# An antibody Fv against a gas vesicle synthesis protein

A phenylalanine on a β-strand offers a broad, greasy ring in a site that also takes in a helix and several charged side chains. It belongs to the target, a gas vesicle synthesis family protein from the Bacteroidota/Chlorobiota group.

Target sequence: MSKIITIRNTVVAFLKENVQTADVTVIRVEKSGDTWKTVSEVYEDDSFLKSMNLPPKKIRLFYAVTVDSDLEVISFSRLSTYDDSESENN

Starting Fv: VH: QVQLRESGPGLVKPSQTLSLTCTVSGDSSRFNAKPWNWIRQRPGRGLEWIGYILGNGITFYNPSLRSRIAISLETAKNQLSLRLSSVSAADTAIYYCARQDSRYTPGGYFTYFDFWGQGTLVTVSS VL: DIQMTQSPSSLSASVGDRVTITCRASHNISSYLNWYQQKPGKAPKLLIYAASSLQSGVPSRFSGSGSRTDFTLTISSLQPEDFAAYYCQQSYNKPYTFGQGTRLEIK

Structure prediction before any mutation:
């Protein structure tokens, strides 16, 4: 399995465990020194609507996940904004 | 090597809020990326997972306790805290903090608690 | 919630014995099962993760097996330091849940 595919699979598994959704797409993978910086697109149920017991709508969120050479996630954050025009390589 | 230590009052009165701190020391380079857990052990009832927090503030709580739990981080101090409200005698337990680690394989994304604090006894009594 | 049931609740054994402890999950948990050892007055210590993977620093006399719902922890030749409580724990779904424990005592 290529390194990039392994990084993507690690990030997908991490986000599915910690965001509790099946809708994860890794849209950027970038090597940075000995680490891999990634961005993923995630569709989640709107938590406000869910708490109000209203019909669910999915909202589009972006997560930055950095992985080291041992496949350990070393940082994880939700991005407040993300420009999709920068996401072309994988 | 990472080390964890729980601290807080050992005695809490019924209906009050139990408040504990876990300090992470040693190798804390992964503090922001790993889930940090609270787990308790009640007399005669074994171990119960309370919940965890990630470095970005995302929490997951055991549904059985969710209405009474607040877990938070103080990242600058490498500390996490547990607040458990409206306590009763049933909340008397040894409380542990624990680091959650994970391993990706083609067979799955396996998680486990690889480092634990020593635990702190909290007694709920009049 | 996934209920974890250990058997036996306690057992007595002698140094050198082969010991087997079982854990049954109420749902299929694939291989998402961990084993912990807890000595009196101490925190649990991870022995095995992913049903059969030995944690670093754990003696090779410990082994785990099983999948889906039925899991086994085996100690091939008991040592004096192995007398402790043992817990299984599933990591398949939240809330994570533990077995009720097995107390292993010196005969």
């Amino acid at each position: 399995m290529s390194k990039i595919i392994t990084i993507r699979n690690t990030v997908v598994a991490f986000l599915k465990e910690n965001v509790q959704t099946a809708d994860v797409t890794v849209i950027r993978v970038e090597k940075s020194g000995d680490t891999w910086k990634t961005v993923s697109e995630v569709y989640e149920d709107d938590s406000f609507l869910k708490s109000m017991n209203l019909p669910p709508k999915k909202i589009r969120l972006f997560y930055a996940v950095t992985v080291d050479s041992d496949l350990e996630v070393i940082s994880f954050s939700r991005l407040s904004t993300y420009d999709d025009s920068e996401s072309e390589n994988n | 090597q990472v080390q964890l230590r729980e601290s807080g009052p050992g005695l809490v009165k019924p209906s009050q809020t139990l408040s504990l701190t876990c300090t992470v020391s040693g190798d804390s380079s992964r503090f922001n990326a790993k889930p940090w857990n609270w787990i308790r052990q009640r007399p005669g009832r074994g171990l119960e997972w309370i919940g965890y927090i990630l470095g970005n503030g995302i929490t997951f709580y055991n549904p059985s306790l969710r209405s009474r739990i607040a877990i938070s981080l103080e990242t600058a101090k490498n500390q996490l805290s547990l607040r458990l409200s409206s306590v009763s005698a049933a909340d008397t337990a040894i409380y542990y903090c624990a680091r959650q680690d994970s391993r990706y394989t083609p067979g799955g994304y396996f998680t486990y608690f690889d480092f634990w604090g020593q635990g702190t006894l909290v007694t709920v009594s009049s | 919630d996934i209920q974890m049931t250990q058997s036996p609740s306690s057992l007595s054994a002698s140094v050198g014995d082969r010991v087997t402890i079982t854990c049954r999950a109420s749902h299929n948990i694939s291989s998402y099962l961990n084993w912990y050892q807890q000595k009196p007055g101490k925190a649990p210590k991870l022995l095995i993760y992913a049903a059969s993977s030995l944690q670093s620093g754990v003696p090779s006399r410990f082994s785990g097996s099983g999948s889906r719902t039925d899991f086994t922890l085996t100690i091939s030749s008991l040592q004096p330091e192995d007398f402790a409580a043992y817990y299984c724990q599933q990591s398949y779904n939240k809330p994570y849940t533990f077995g009720q424990g097995t107390r292993l005592e010196i005969k």

That phenylalanine is target F76. Binder residues are marked HC (heavy chain) or LC (light chain), and numbering is sequential along each chain. All structures and binding effects here are model predictions, and experiments might show something different. Each candidate is built from and compared with the incumbent, the best design so far.

## CDR-H2 between strand and helix

The first candidate carries HC G57E, in CDR-H2, and outperforms the starting design in silico by a wide margin, becoming the incumbent. The starting Fv has no reliable docked position, whereas now HC E57 rests against target R78. The contact is packing rather than a salt bridge, so charge attraction need not be the reason. Replacing flexible glycine may also steady the loop.

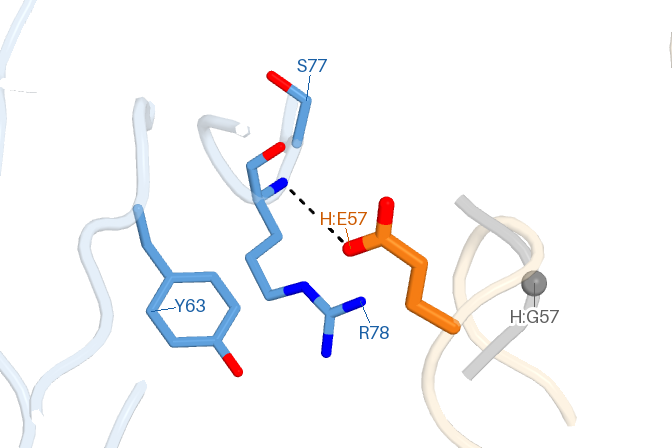
HC G57E near target Y63, S77 and R78, with the old side chain gray, the new one orange and target residues blue. Here and below, any dashes link polar atoms that lie close in one sampled model; the text counts only contacts that most of the models share.

HC Y52S, in the same loop, is inferior by the score and is dropped. The tyrosine hydrogen-bonds to N18 on the target helix, while serine makes no lasting contact. Both have a hydroxyl, but serine probably cannot reach far enough to use it.

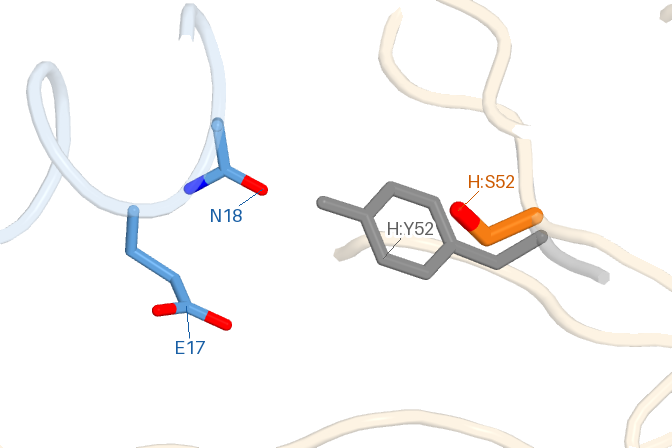
HC Y52S beside target E17 and N18.

Combining HC I58T, F60Q and Y109K gives a candidate that underperforms badly in silico. In the incumbent, HC I58 lies against target N18 and F76, HC F60 against target N18 and Q20, and HC Y109 against target A13, F14 and E17. With all three made more polar, the Fv no longer docks convincingly. Lost hydrophobic surface is a plausible cause, though no one substitution can be blamed.

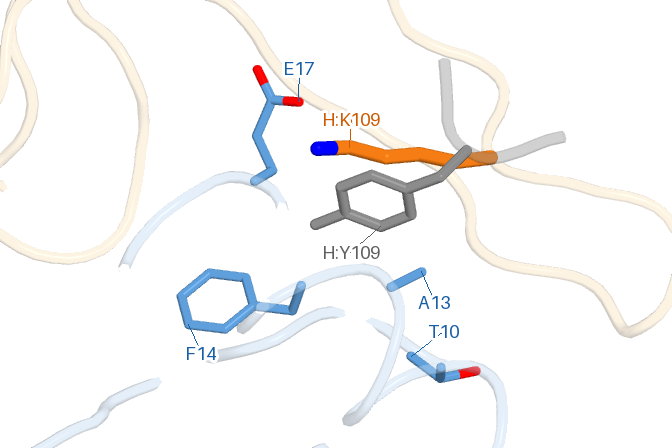
HC Y109K with target T10, A13, F14 and E17.

## The helix face and the strand edge

On its own, HC Y109I in CDR-H3 is inferior by the score. Tyrosine spans target A13, F14 and E17, but isoleucine reaches only A13, and HC F60 also loses its contact with target N18. Hydrophobicity alone seems insufficient here, perhaps because covering the helix takes a broad ring.

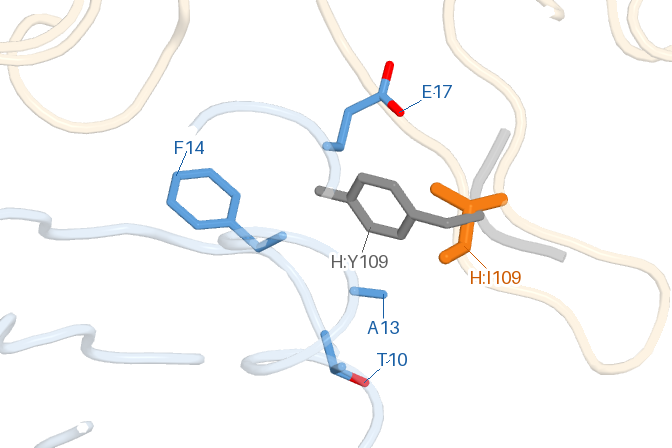
HC Y109I facing target T10, A13, F14 and E17.

A candidate with HC R30H, L54F and Y109V is far inferior by the score, and its placement on the target becomes uncertain. In the incumbent, HC R30 of CDR-H1 forms salt bridges with target D68 and E72 and leans on E72 and I74. HC L54 sits among target F14, N18 and F76. Phenylalanine might crowd that space and valine probably covers less of the helix, but the effects cannot be separated.

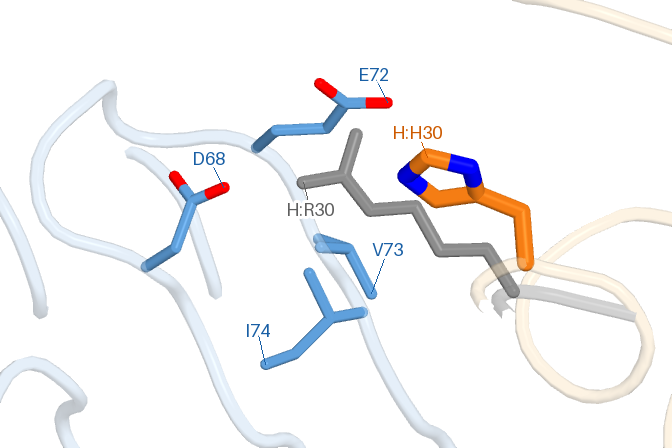
HC R30H near target D68, E72, V73 and I74.

HC R30I, Y52W and Y109K together underperform heavily in silico. No dependable binding arrangement emerges. The substitutions remove the groups that form the salt bridges to target D68 and E72, the hydrogen bond to N18 and the aromatic cover on the helix, so several causes are possible.

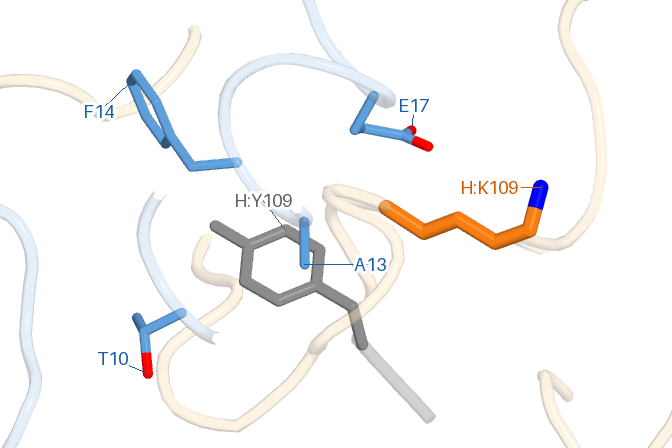
HC Y109K near target T10, A13, F14 and E17, with the variant laid onto the earlier design's pose.

HC R30Y alone is about level with the incumbent, which stays. Tyrosine gives up both salt bridges but still lies against target E72 and I74. The charge pairs therefore look dispensable, at least when a large side chain preserves the packing.

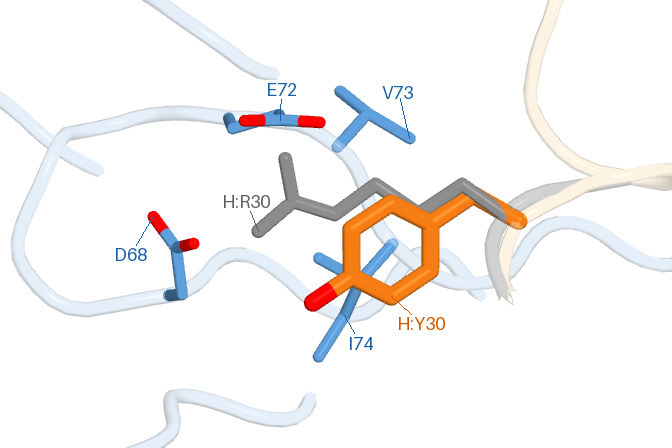
HC R30Y beside target D68, E72, V73 and I74.

The combination of HC A33V, Q100K and T105S outperforms the incumbent in silico, and all three are carried forward. In CDR-H1, valine meets the same target residues as alanine, V73, I74 and S75, with more nonpolar bulk. In CDR-H3, HC Q100 only grazes target E17, whereas lysine forms a salt bridge with it. Neither residue at HC 105 holds a steady contact. Meanwhile, HC E57 slips off target R78 and HC I58 off target N18. The salt bridge is an appealing explanation, but no candidate isolates it.

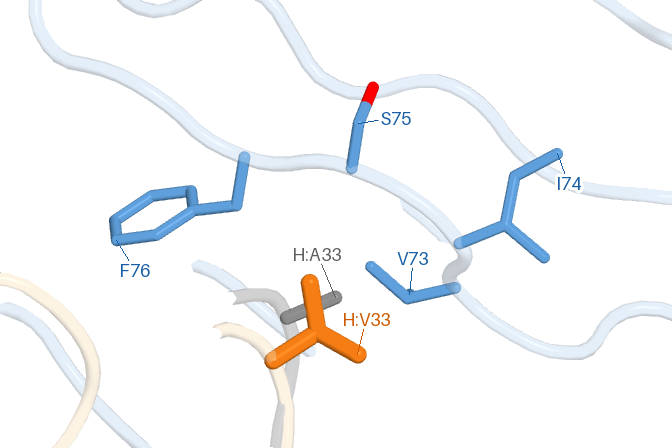
HC A33V against target V73, I74, S75 and F76.

With HC Y109M, the design underperforms in silico. Methionine keeps target A13 and F14 but misses E17, and a new contact between HC F60 and target V19 does not make up the difference. Like isoleucine, it covers only part of the tyrosine's footprint, which probably explains the decline.

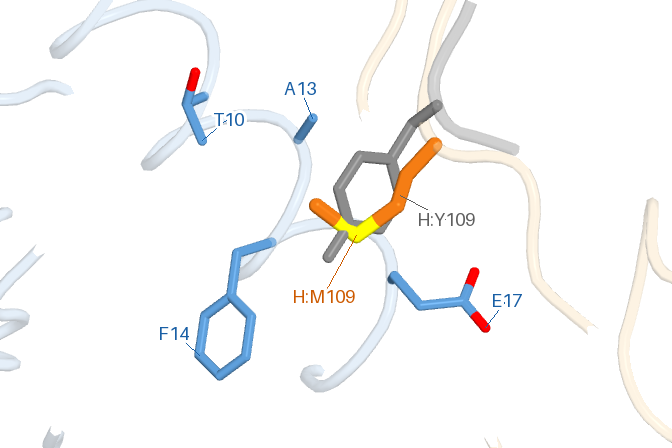
HC Y109M alongside target T10, A13, F14 and E17.

## Around the end of the helix

HC F60L, in CDR-H2, is superior by the score and joins the incumbent. Phenylalanine touches target N18 and Q20, and leucine touches only Q20, but the neighbors rearrange. HC Y52 shifts its hydrogen bond to the backbone of target N18, HC K100 gains one to N18, and HC I58 meets target Y63. The smaller side chain may give them room to settle around the helix.

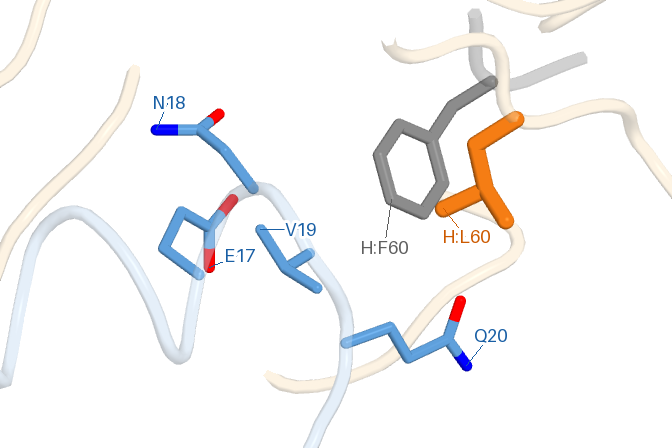
HC F60L near target E17, N18, V19 and Q20.

The HC Y52I candidate underperforms in silico. Tyrosine both packs against target N18 and bonds to its backbone, while isoleucine hardly reaches it. HC K100 loses its bond to N18 too, and HC Y104 leaves target A13. A new hydrogen bond from HC T111 to target E17 and relief of a like-charge approach between HC D101 and target E72 do not compensate. Together with the serine result, this suggests a need for both reach and a polar tip.

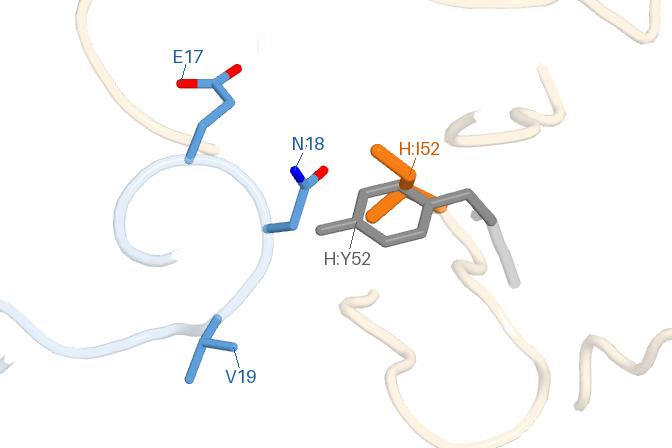
HC Y52I beside target E17, N18 and V19.

Taken together, HC E57D, Y109T and T111G are inferior by the score. Aspartate turns the packing on target R78, present again in the incumbent, into a salt bridge. However, HC T109 retains only target E17, and glycine at HC 111 all but loses the threonine's contact with that residue. The HC K34 salt bridge to target E72 and the HC K100 bond to target N18 also go, as does the repulsive approach of HC D101 to E72. Reduced helix coverage may outweigh the new charge pair.

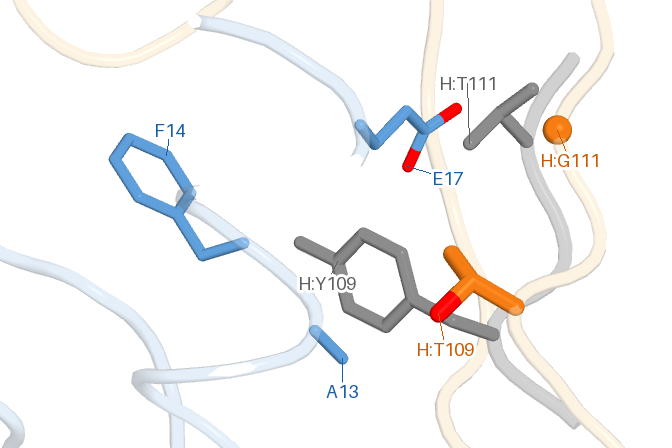
HC Y109T and T111G with target A13, F14 and E17.

LC Y96H, in CDR-L3, makes little difference to the score and is not adopted. Tyrosine hydrogen-bonds to target E17, which the shorter histidine merely brushes. LC K94 stops packing against E17, and HC K100 loses its bond to target N18. With several partners around E17, any one may be expendable.

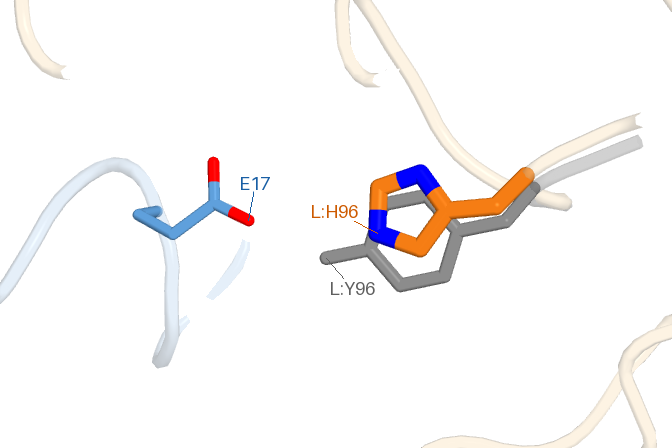
LC Y96H next to target E17.

HC T111V likewise performs about as well as the incumbent, which is retained. Valine has nearly the shape of threonine and keeps the contact with target E17, although LC K94 again loses its packing there. The hydroxyl appears unnecessary.

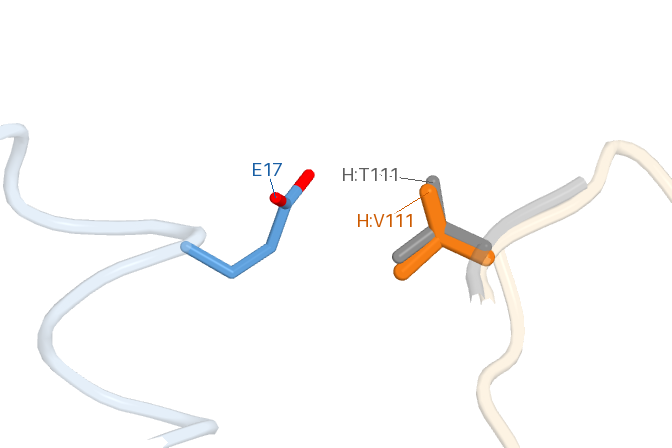
HC T111V next to target E17.

## The strand surface under CDR-H2

Reversing a charge with HC E57R leaves the score essentially unchanged, so glutamate stays. Arginine puts a positive charge near target R78, where glutamate had packed. HC V33 gains target F76, and HC Y104 trades target A13 for T6. These shifts may offset some repulsion, but the result argues against charge pairing as the source of the original G57E gain.

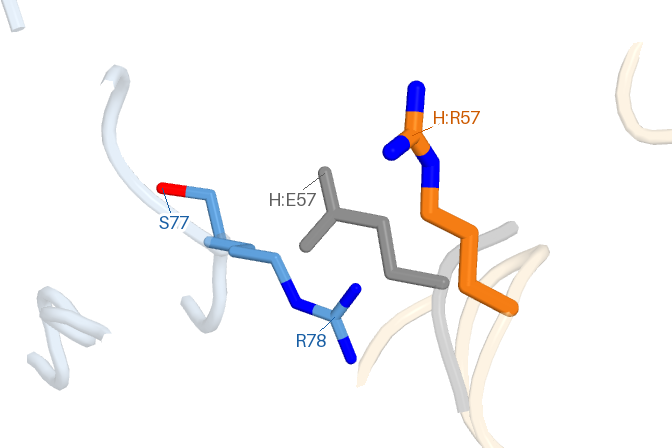
HC E57R near target S77 and R78.

A candidate bearing HC L54I, I58V and T111V roughly ties with the incumbent and does not replace it. HC I54 keeps target F14, N18 and F76, while HC V58 keeps Y63 and F76 and adds V19. HC V111 stays on target E17. HC V33 also picks up target F76, and HC K100 packs against E17. These similar side chains seem to fill the space about equally well.

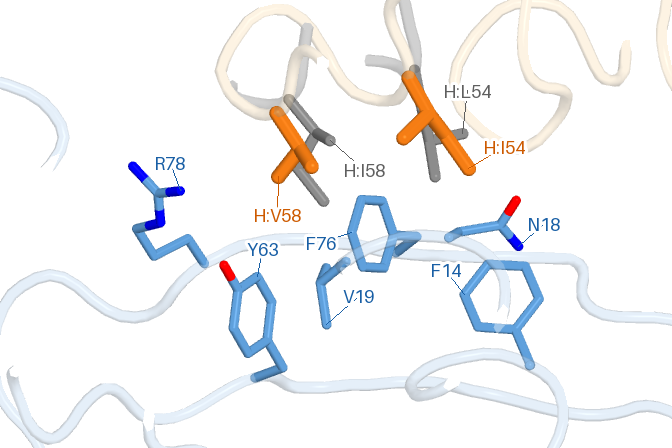
HC I58V and L54I among target F14, N18, V19, Y63, F76 and R78.

HC R30K, L54V and T111S, applied together, also score about the same and are set aside. The incumbent's arginine pairs with target D68 and bonds to the backbone of V73, whereas lysine only skims E72 and V73. Valine at HC 54 keeps target F76 but loses F14 and N18. Serine replaces threonine's packing on target E17 with a hydrogen bond, and HC K100 adds packing there. Gains and losses may cancel.

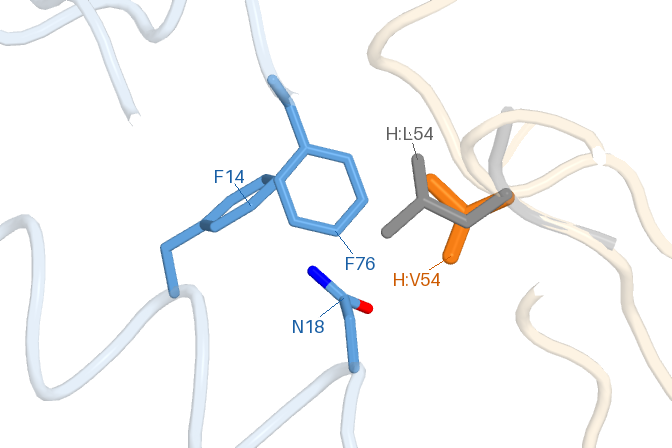
HC L54V with target F14, N18 and F76.

## The interface as a whole

The best design carries HC A33V, G57E, F60L, Q100K and T105S. It far outperforms the start in silico, although its predicted interface is only moderately confident.

Final Fv: VH: QVQLRESGPGLVKPSQTLSLTCTVSGDSSRFNVKPWNWIRQRPGRGLEWIGYILGNEITLYNPSLRSRIAISLETAKNQLSLRLSSVSAADTAIYYCARKDSRYSPGGYFTYFDFWGQGTLVTVSS VL: DIQMTQSPSSLSASVGDRVTITCRASHNISSYLNWYQQKPGKAPKLLIYAASSLQSGVPSRFSGSGSRTDFTLTISSLQPEDFAAYYCQQSYNKPYTFGQGTRLEIK

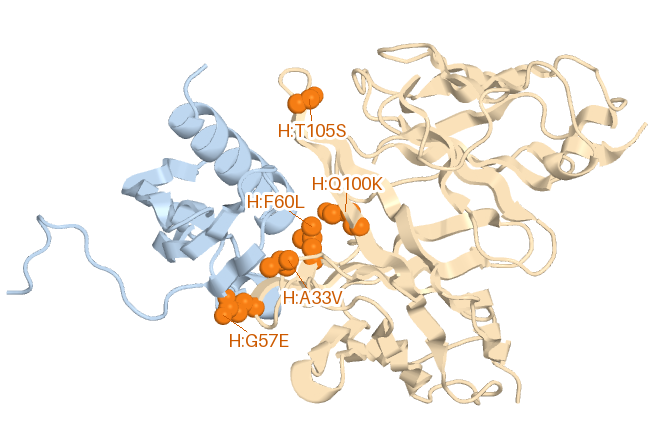
The final complex, with the target pale blue, the binder pale orange and side chains that differ from the start shown as orange spheres.

The predictions favor a binder that covers the target helix closely. That means tyrosine at HC 109 across target A13, F14 and E17, tyrosine at HC 52 reaching target N18, and leucine rather than phenylalanine at HC 60. Lysine at HC 100, paired with target E17, and valine at HC 33, against target V73 to S75, are supported only as part of a combination. Aliphatic side chains at HC 54 and 58 suit the surface around target F76.

At HC 57, either glutamate or arginine serves, while the original glycine is disfavored. HC 30, HC 111 and LC 96 tolerate some variation. The modelled results argue against smaller, nonaromatic replacements for HC Y52 or Y109, against making several packing residues polar at once, and against assuming that an extra salt bridge will repay lost coverage of the helix.